# Mutating a minibinder against a bacterial TetR family transcriptional regulator

Target sequence: MGVLADTARTRLQQAAVDLFGERGFDSTTAAEIAARAGVTERTFFRHFADKREVLFDGQAVLLEALLAAIDDIPPDAPPLGTLFRAFRSVCPLLDANRPFSEPRQAVISATPALQERELAKTAALAAALAQALRARGVPDDRAAFAAQIGMAVFAHVTVDWLEKSEPGLTDRLDRAEQDLKTLL

Starting binder: GREEEEELRRRFREAIRPVQKLAEEGRRKEAFRLALDQAENAPEEGYPEDQISVFYRIANVLRYGLPEDVREAFEKYEEYDRREERRGR

This is the structural model for those sequences.
Amino acid sequence: MGVLADTARTRLQQAAVDLFGERGFDSTTAAEIAARAGVTERTFFRHFADKREVLFDGQAVLLEALLAAIDDIPPDAPPLGTLFRAFRSVCPLLDANRPFSEPRQAVISATPALQERELAKTAALAAALAQALRARGVPDDRAAFAAQIGMAVFAHVTVDWLEKSEPGLTDRLDRAEQDLKTLL
Amino acid sequence: GREEEEELRRRFREAIRPVQKLAEEGRRKEAFRLALDQAENAPEEGYPEDQISVFYRIANVLRYGLPEDVREAFEKYEEYDRREERRGR
């Protein structure tokens, strides 16, 4: 299951992004994605519920990386500061994944249904981060507030970074955190 | 049980952190190798399949931009994987 499934999953993700960019999201079928990736349509549906979900699989990896970073931060650190430290910790992974993420973002930006799905996924990540903060002793309202603000900023900064090469993601996060401090 | 699951998740996150730290230091080849080693050992360590998958996916992300000789070795492994998928597993 491990290596074979992950490799097929990666091929399916790349095939989907390529085909969506070439033909558009609506004009591309799961069968075509599977064929392009060199796997069966049954294998496609073993990994993804539909063609839309192929573009959102990376959230599980991002969440686990964020949670690992949070676990390494002292539990008495301020909640929003904790999240920004975690966001900075995942920047190298996001940098490495940029060759996939750029064309992915272009497809999402051109496709309203995918934009709606991205917003739902961002909300789910915020909820997971709030839960992680609560597990560290942050009161419910403060945890939810910090997670919603943090994820909104992180999502905006990431999308802007993918659309404009400079400045780098870490610099963008540092500036955003500083701006939040001066507005408070 | 529940206590055992919580311990496995704790170990899982502890294992990811050194990969992240290597990547933060610009040592992407070492981060890639560590993530791949963890993925290959994860079944014997008792990790569930969803966590094993995350180790492999981190390794796959880190291979982008690596020197061609390392990428070629990984690509040969992918070719084997693709043949197994065509057999219908």
């Amino acid at each position: 299951m491990g290596v074979l499934a992950d490799t097929a999953r990666t091929r399916l993700q790349q095939a989907a992004v390529d085909l969506f960019g070439e033909r558009g999201f609506d004009s591309t079928t799961a069968a075509e994605i599977a064929a392009r990736a060199g796997v069966t349509e049954r294998t496609f549906f073993r990994h993804f519920a539909d063609k839309r979900e192929v573009l959102f699989d990376g959230q599980a990896v991002l969440l686990e990386a964020l949670l690992a970073a949070i676990d390494d931060i002292p539990p008495d650190a301020p909640p929003l500061g904790t999240l920004f430290r975690a966001f900075r910790s995942v920047c190298p992974l996001l940098d490495a994944n940029r060759p996939f993420s750029e064309p992915r973002q272009a497809v999402i930006s051109a496709t309203p249904a995918l934009q709606e799905r991205e917003l739902a996924k961002t909300a789910a990540l915020a909820a997971a981060l709030a839960q992680a903060l609560r597990a560290r002793g942050v009161p419910d309202d403060r945890a939810a507030f910090a997670a919603q603000i943090g994820m909104a900023v992180f999502a905006h900064v990431t999308v802007d970074w993918l659309e404009k090469s400079e400045p780098g993601l870490t610099d963008r996060l540092d500036r955003a955190e500083q701006d939040l401090k001066t507005l408070l | 049980g529940r206590e055992e699951e919580e311990e496995l998740r704790r170990r899982f996150r502890e294992a990811i952190r050194p990969v992240q730290k290597l990547a933060e230091e610009g040592r992407r080849k070492e981060a890639f190798r560590l993530a791949l080693d963890q993925a290959e050992n994860a079944p014997e360590e008792g990790y569930p399949e969803d966590q094993i998958s995350v180790f492999y996916r981190i390794a796959n992300v880190l291979r982008y931009g690596l020197p061609e000789d390392v990428r070629e070795a990984f690509e040969k492994y992918e070719e084997y994987d693709r043949r197994e998928e065509r057999r219908g597993r």

All structures and binding outcomes here are computed, and none has been checked by experiment.

## V54I

The short version for V54I: likely much better binding. On the binder's helix 3, V54 packs against target E64, while I54 also reaches target V61. The extra carbon probably fills spare room against that helix. Elsewhere, binder R13 gains a salt bridge to target E64, and binder N60 loses its hydrogen bond to target T10. This variant becomes the baseline.

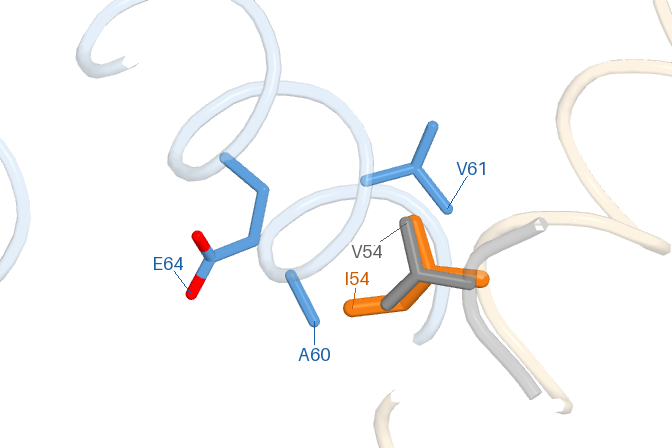
V54I beside target A60, V61 and E64, with the old side chain gray, the new one orange and target residues blue. Throughout, dashed lines are the polar contacts of just the one model drawn; a bond that most other predictions lack is treated as absent in the text.

## S53R

Compared with the baseline, S53R is predicted to be a much weaker binder. Serine on helix 3 hydrogen-bonds to target D6. Arginine gives up that bond, leans on target M1 and sits near the positive target R9. Bulk and charge repulsion may both hurt, and S53 stays.

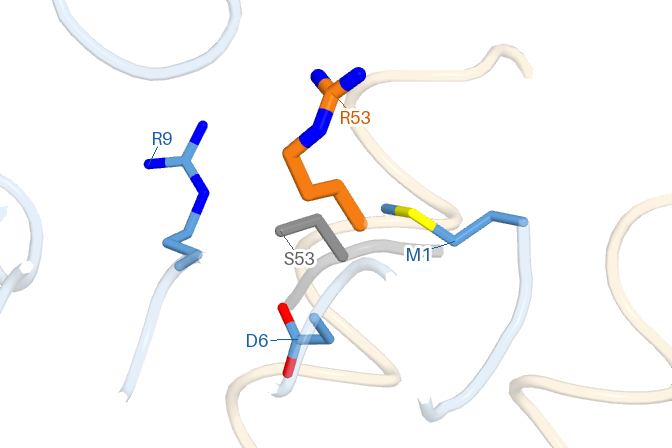
S53R with target M1, D6 and R9.

## V61S/F74Y

The model estimates that V61S/F74Y diminishes binding. Binder V61, on helix 3, touches target L93, A96 and N97, but serine keeps only N97. On helix 4, Y74 reaches target V3 and D6, where F74 has no consistent contact. Lost hydrophobic packing is a plausible cause, though this pair cannot separate the mutations. Neither is kept.

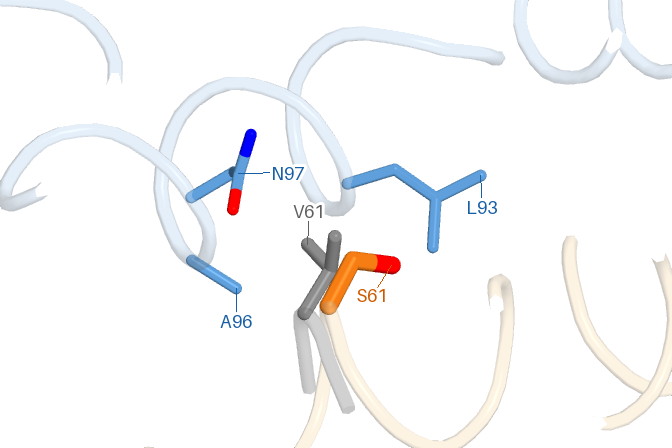
V61S with target L93, A96 and N97.

## E24Q/Y56F

In this model, E24Q/Y56F appears to leave the binder better at binding the target. On helix 1, neutral Q24 keeps the glutamate's contact with target S89 and adds P92. On helix 3, removing the hydroxyl moves residue 56 from target V3 to T7. Binder R17 loses a salt bridge to target D72. Either mutation could account for the gain, and both enter the baseline.

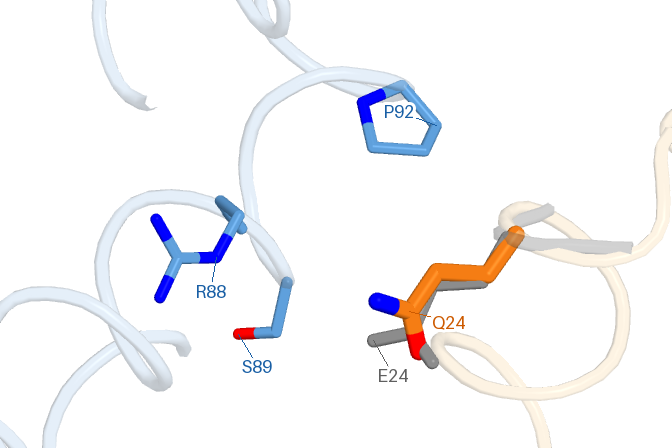
E24Q with target R88, S89 and P92.

## I16V/R63K

The short version for I16V/R63K: likely worse binding. Residue 16 on helix 1 touches target A68 either way, and neither arginine nor lysine at 63 on helix 3 holds a lasting contact. Binder K76, Y77 and Y80 even pick up target M1. The contacts don't explain the drop, and the baseline stands.

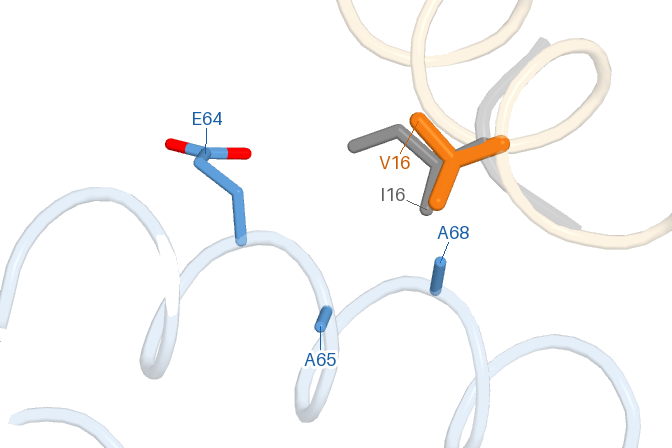
I16V with target E64, A65 and A68.

## P18S/F56Y/Y64F/E78G

As a variant of the baseline, P18S/F56Y/Y64F/E78G is a stronger predicted binder, in a shifted pose. On helix 3, Y64 only grazes target A96 and N97, whereas F64 settles against N97, P99 and F100, a largely nonpolar patch that should suit a bare ring. The restored Y56 trades target T7 for G2, V3 and D6.

Residue 18 on helix 1 stays off the interface, and loop residue 78 goes from no stable contact to brushing target V3, L4 and T7. No single mutation can be credited, and all four carry forward.

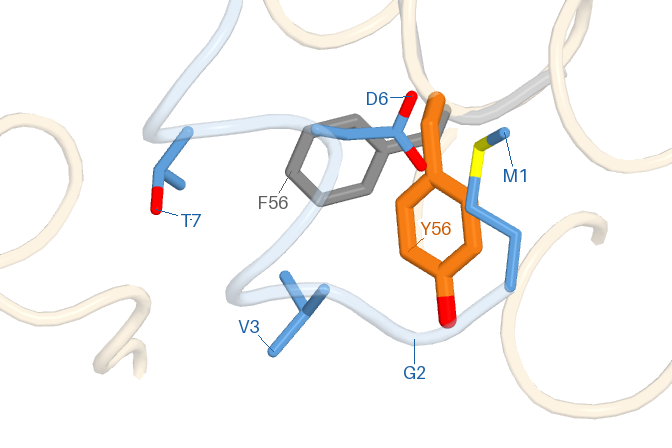
F56Y with target M1, G2, V3, D6 and T7.

## R63Y

The model estimates that R63Y weakens binding. Arginine lightly touches target T10, Q14, N97 and F100, while tyrosine just skims A5. The pose shifts, and binder Y56, F64 and Q20 lose target D6, P99 and L93 respectively. The rigid ring may fit this spot less well than a flexible chain. R63 stays.

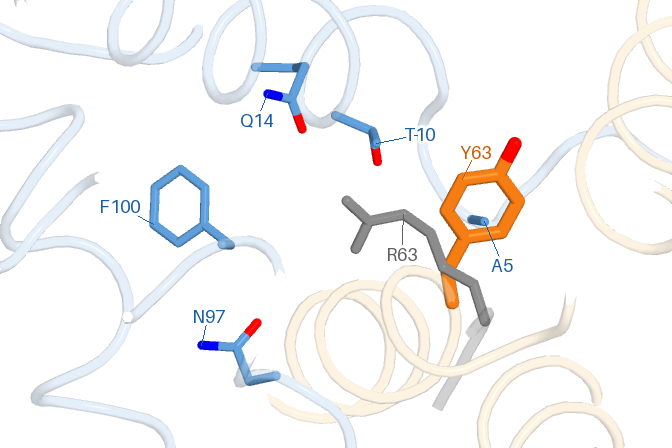
R63Y with target A5, T10, Q14, N97 and F100.

## V61S/R63Y

In this model, V61S/R63Y appears to leave the binder far worse at binding. S61 again loses target L93, Y63 finds no steady partner, and binder F64 comes off target P99. Since R63Y alone costs less against the same baseline, the serine probably adds its own penalty by leaving the leucine without a nonpolar partner at 61. Both are dropped.

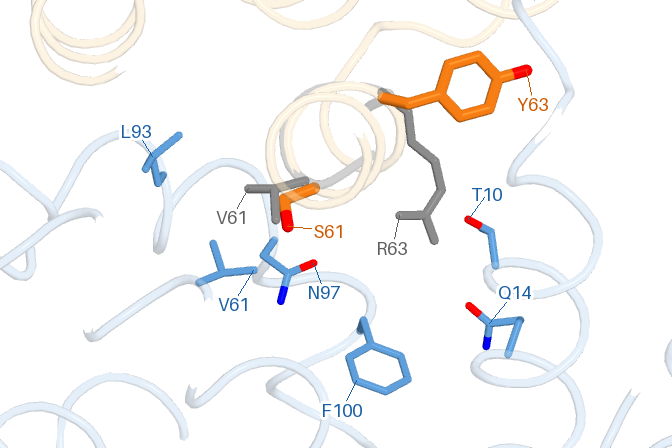
V61S/R63Y with target T10, Q14, V61, L93, N97 and F100.

## E49R

The short version for E49R: likely worse binding. Glutamate on helix 3 makes only glancing contact with target M1, and arginine makes none that lasts. The backbone hydrogen bonds from binder E75 and K76 to target R11 also disappear. Positive charge may be unwelcome near the target's amino terminus, but the evidence is thin. E49 is retained.

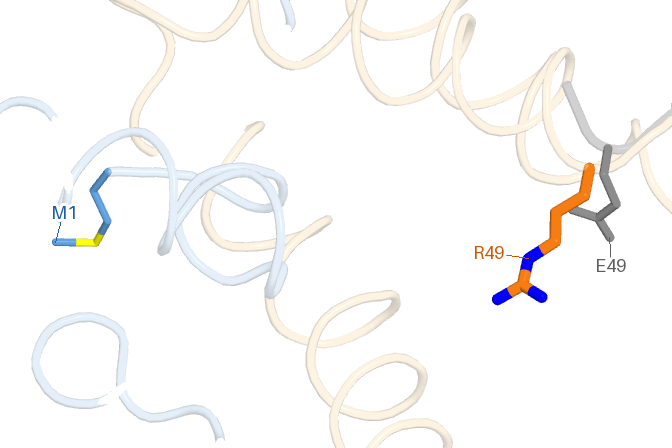
E49R with target M1.

## S53D

Against the baseline, S53D is expected to bind much more weakly. Here serine sits in light contact with target M1, D6 and R9. With aspartate the binder adopts a different pose, where D53 forms salt bridges to target R42 and R46.

Arginine also fares badly at 53, so a small, uncharged residue seems to fit best between the oppositely charged target D6 and R9. The baseline is unchanged.

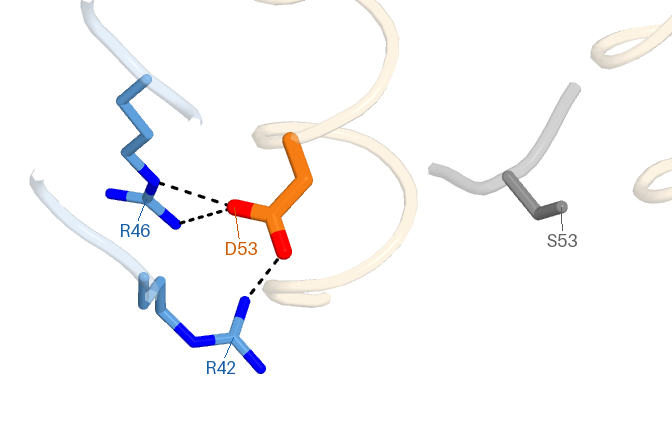
S53D with target R42 and R46, the old binder overlaid on the new pose.

## F74Y/E75L

The model estimates that F74Y/E75L boosts binding. Both sit on helix 4. Y74 keeps the phenylalanine's contact with target T7 and adds V3. E75 offers only a backbone hydrogen bond to target R11, whereas L75 keeps it, adds one to T7 and packs against T7, T10 and R11.

Leucine plausibly suits the threonine methyl groups and the arginine's hydrocarbon stem. The two effects aren't separated, and the pair joins the baseline.

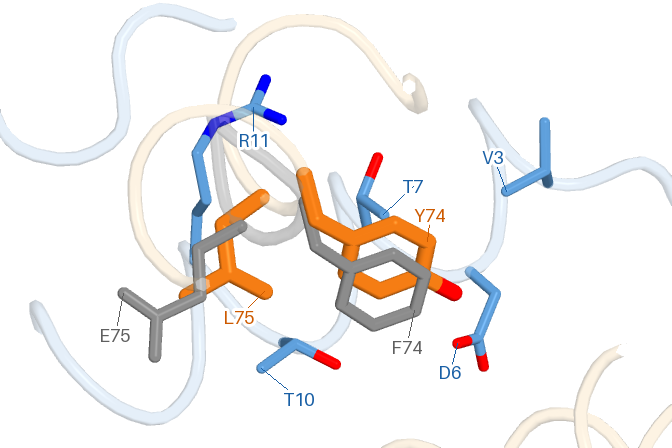
F74Y/E75L with target V3, D6, T7, T10 and R11.

## V61Y

In this model, V61Y appears to make binding much worse. Tyrosine retains the valine's contacts with target L93 and N97, reaches target V61, and adds hydrogen bonds involving the backbones of target G58 and N97. However, binder Q20, Y56 and R63 lose target L93, M1 and T10 respectively.

The ring may be wedging the surfaces apart. Taken with the serine results, this suggests a site sized for a compact hydrophobic residue. Valine stays.

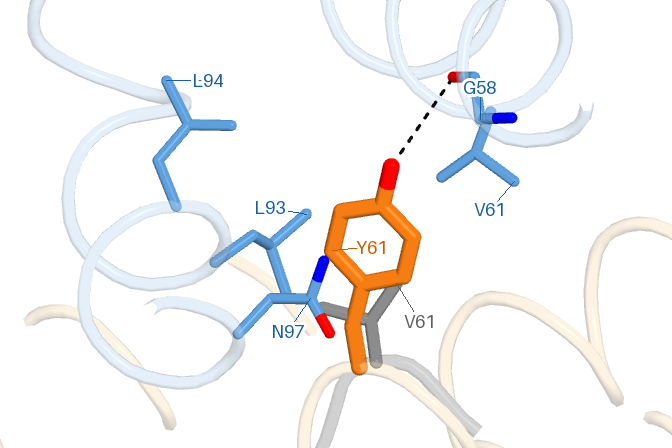
V61Y with target G58, V61, L93, L94 and N97.

## L75Q

The short version for L75Q: likely worse binding. Glutamine holds none of the leucine's packing on target T7, T10 and R11, the backbone hydrogen bonds vanish, and the pose shifts. This isolates position 75 and supports the idea that a nonpolar side chain helps seat helix 4. L75 remains.

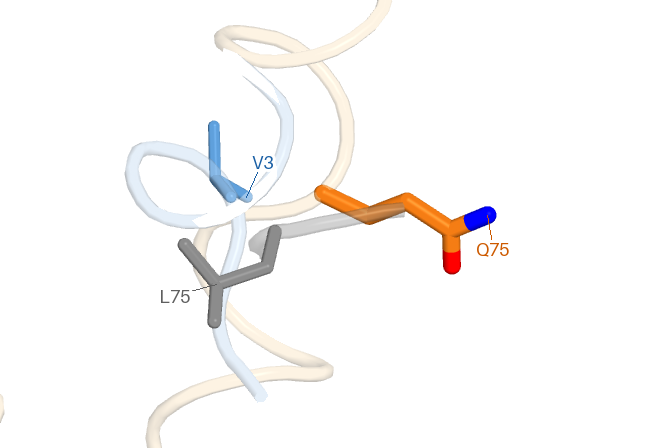
L75Q with target V3, the old binder overlaid on the new pose.

## F12Y/R13K

As a variant of the baseline, F12Y/R13K is predicted to bind about equally well. On helix 1, Y12 keeps the ring against target E64 and adds a hydrogen bond to it. K13 preserves the salt bridge to target D71 and the contact with A68, but loses L67. Both changes may be harmless, or they may cancel. Neither is adopted.

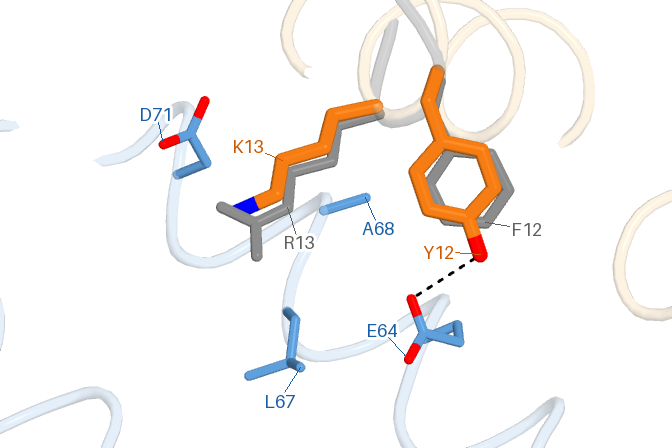
F12Y/R13K with target E64, L67, A68 and D71.

## I16T/N60R

The model estimates that I16T/N60R sharply reduces binding. In the baseline, I16 rests on target E64, A65 and A68, and N60 on helix 3 hydrogen-bonds to target T10. The variant yields no reliable pose, so its contacts can't be read. Threonine may offer too little nonpolar surface, or arginine may crowd T10. The pair is discarded.

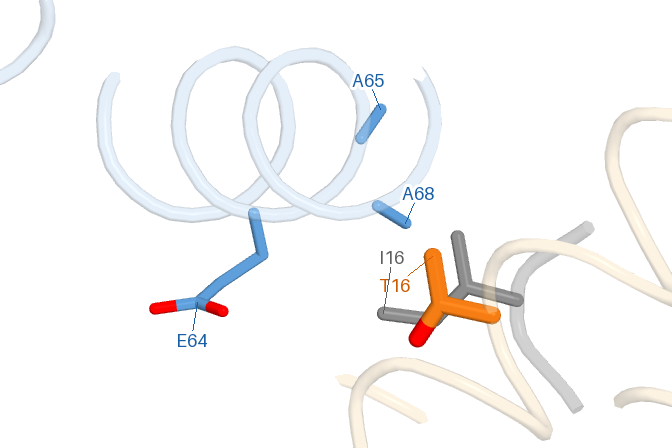
I16T with target E64, A65 and A68.

## What the predictions favor

The best design is the F74Y/E75L variant, which differs from the start by P18S/E24Q/V54I/Y64F/F74Y/E75L/E78G. Its predicted binding is far better, and its interface is modelled with confidence.

Final binder: GREEEEELRRRFREAIRSVQKLAQEGRRKEAFRLALDQAENAPEEGYPEDQISIFYRIANVLRFGLPEDVREAYLKYGEYDRREERRGR

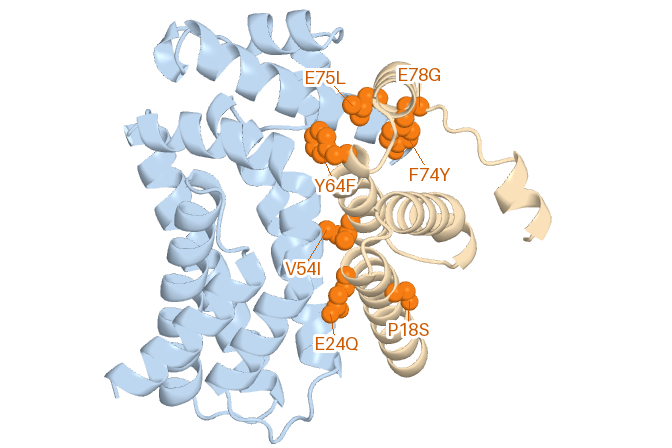
The final complex, target pale blue and binder pale orange, with side chains that differ from the start as orange spheres.

The predictions favor well-fitted hydrophobic side chains: binder I54 against target A60, V61 and E64, binder V61 against target L93, and binder L75 against target T7, T10 and R11. Support for binder I16 on target A68, F64 on P99 and F100, Q24 on P92, and Y56 and Y74 around V3 is less direct, as these change only in combination.

Polar contacts complete the modelled interface. Binder R13 and R17 pair with target D71, and binder R57 with target D57, while binder N60 hydrogen-bonds to target T10. Binder position 53 appears to need something small and neutral.

The changes to avoid, by these predictions, are charge at binder position 53, serine or a large ring at 61, tyrosine at 63, arginine at 49 and glutamine at 75. New hydrogen bonds or salt bridges don't appear to compensate when a mutation disturbs the surrounding fit.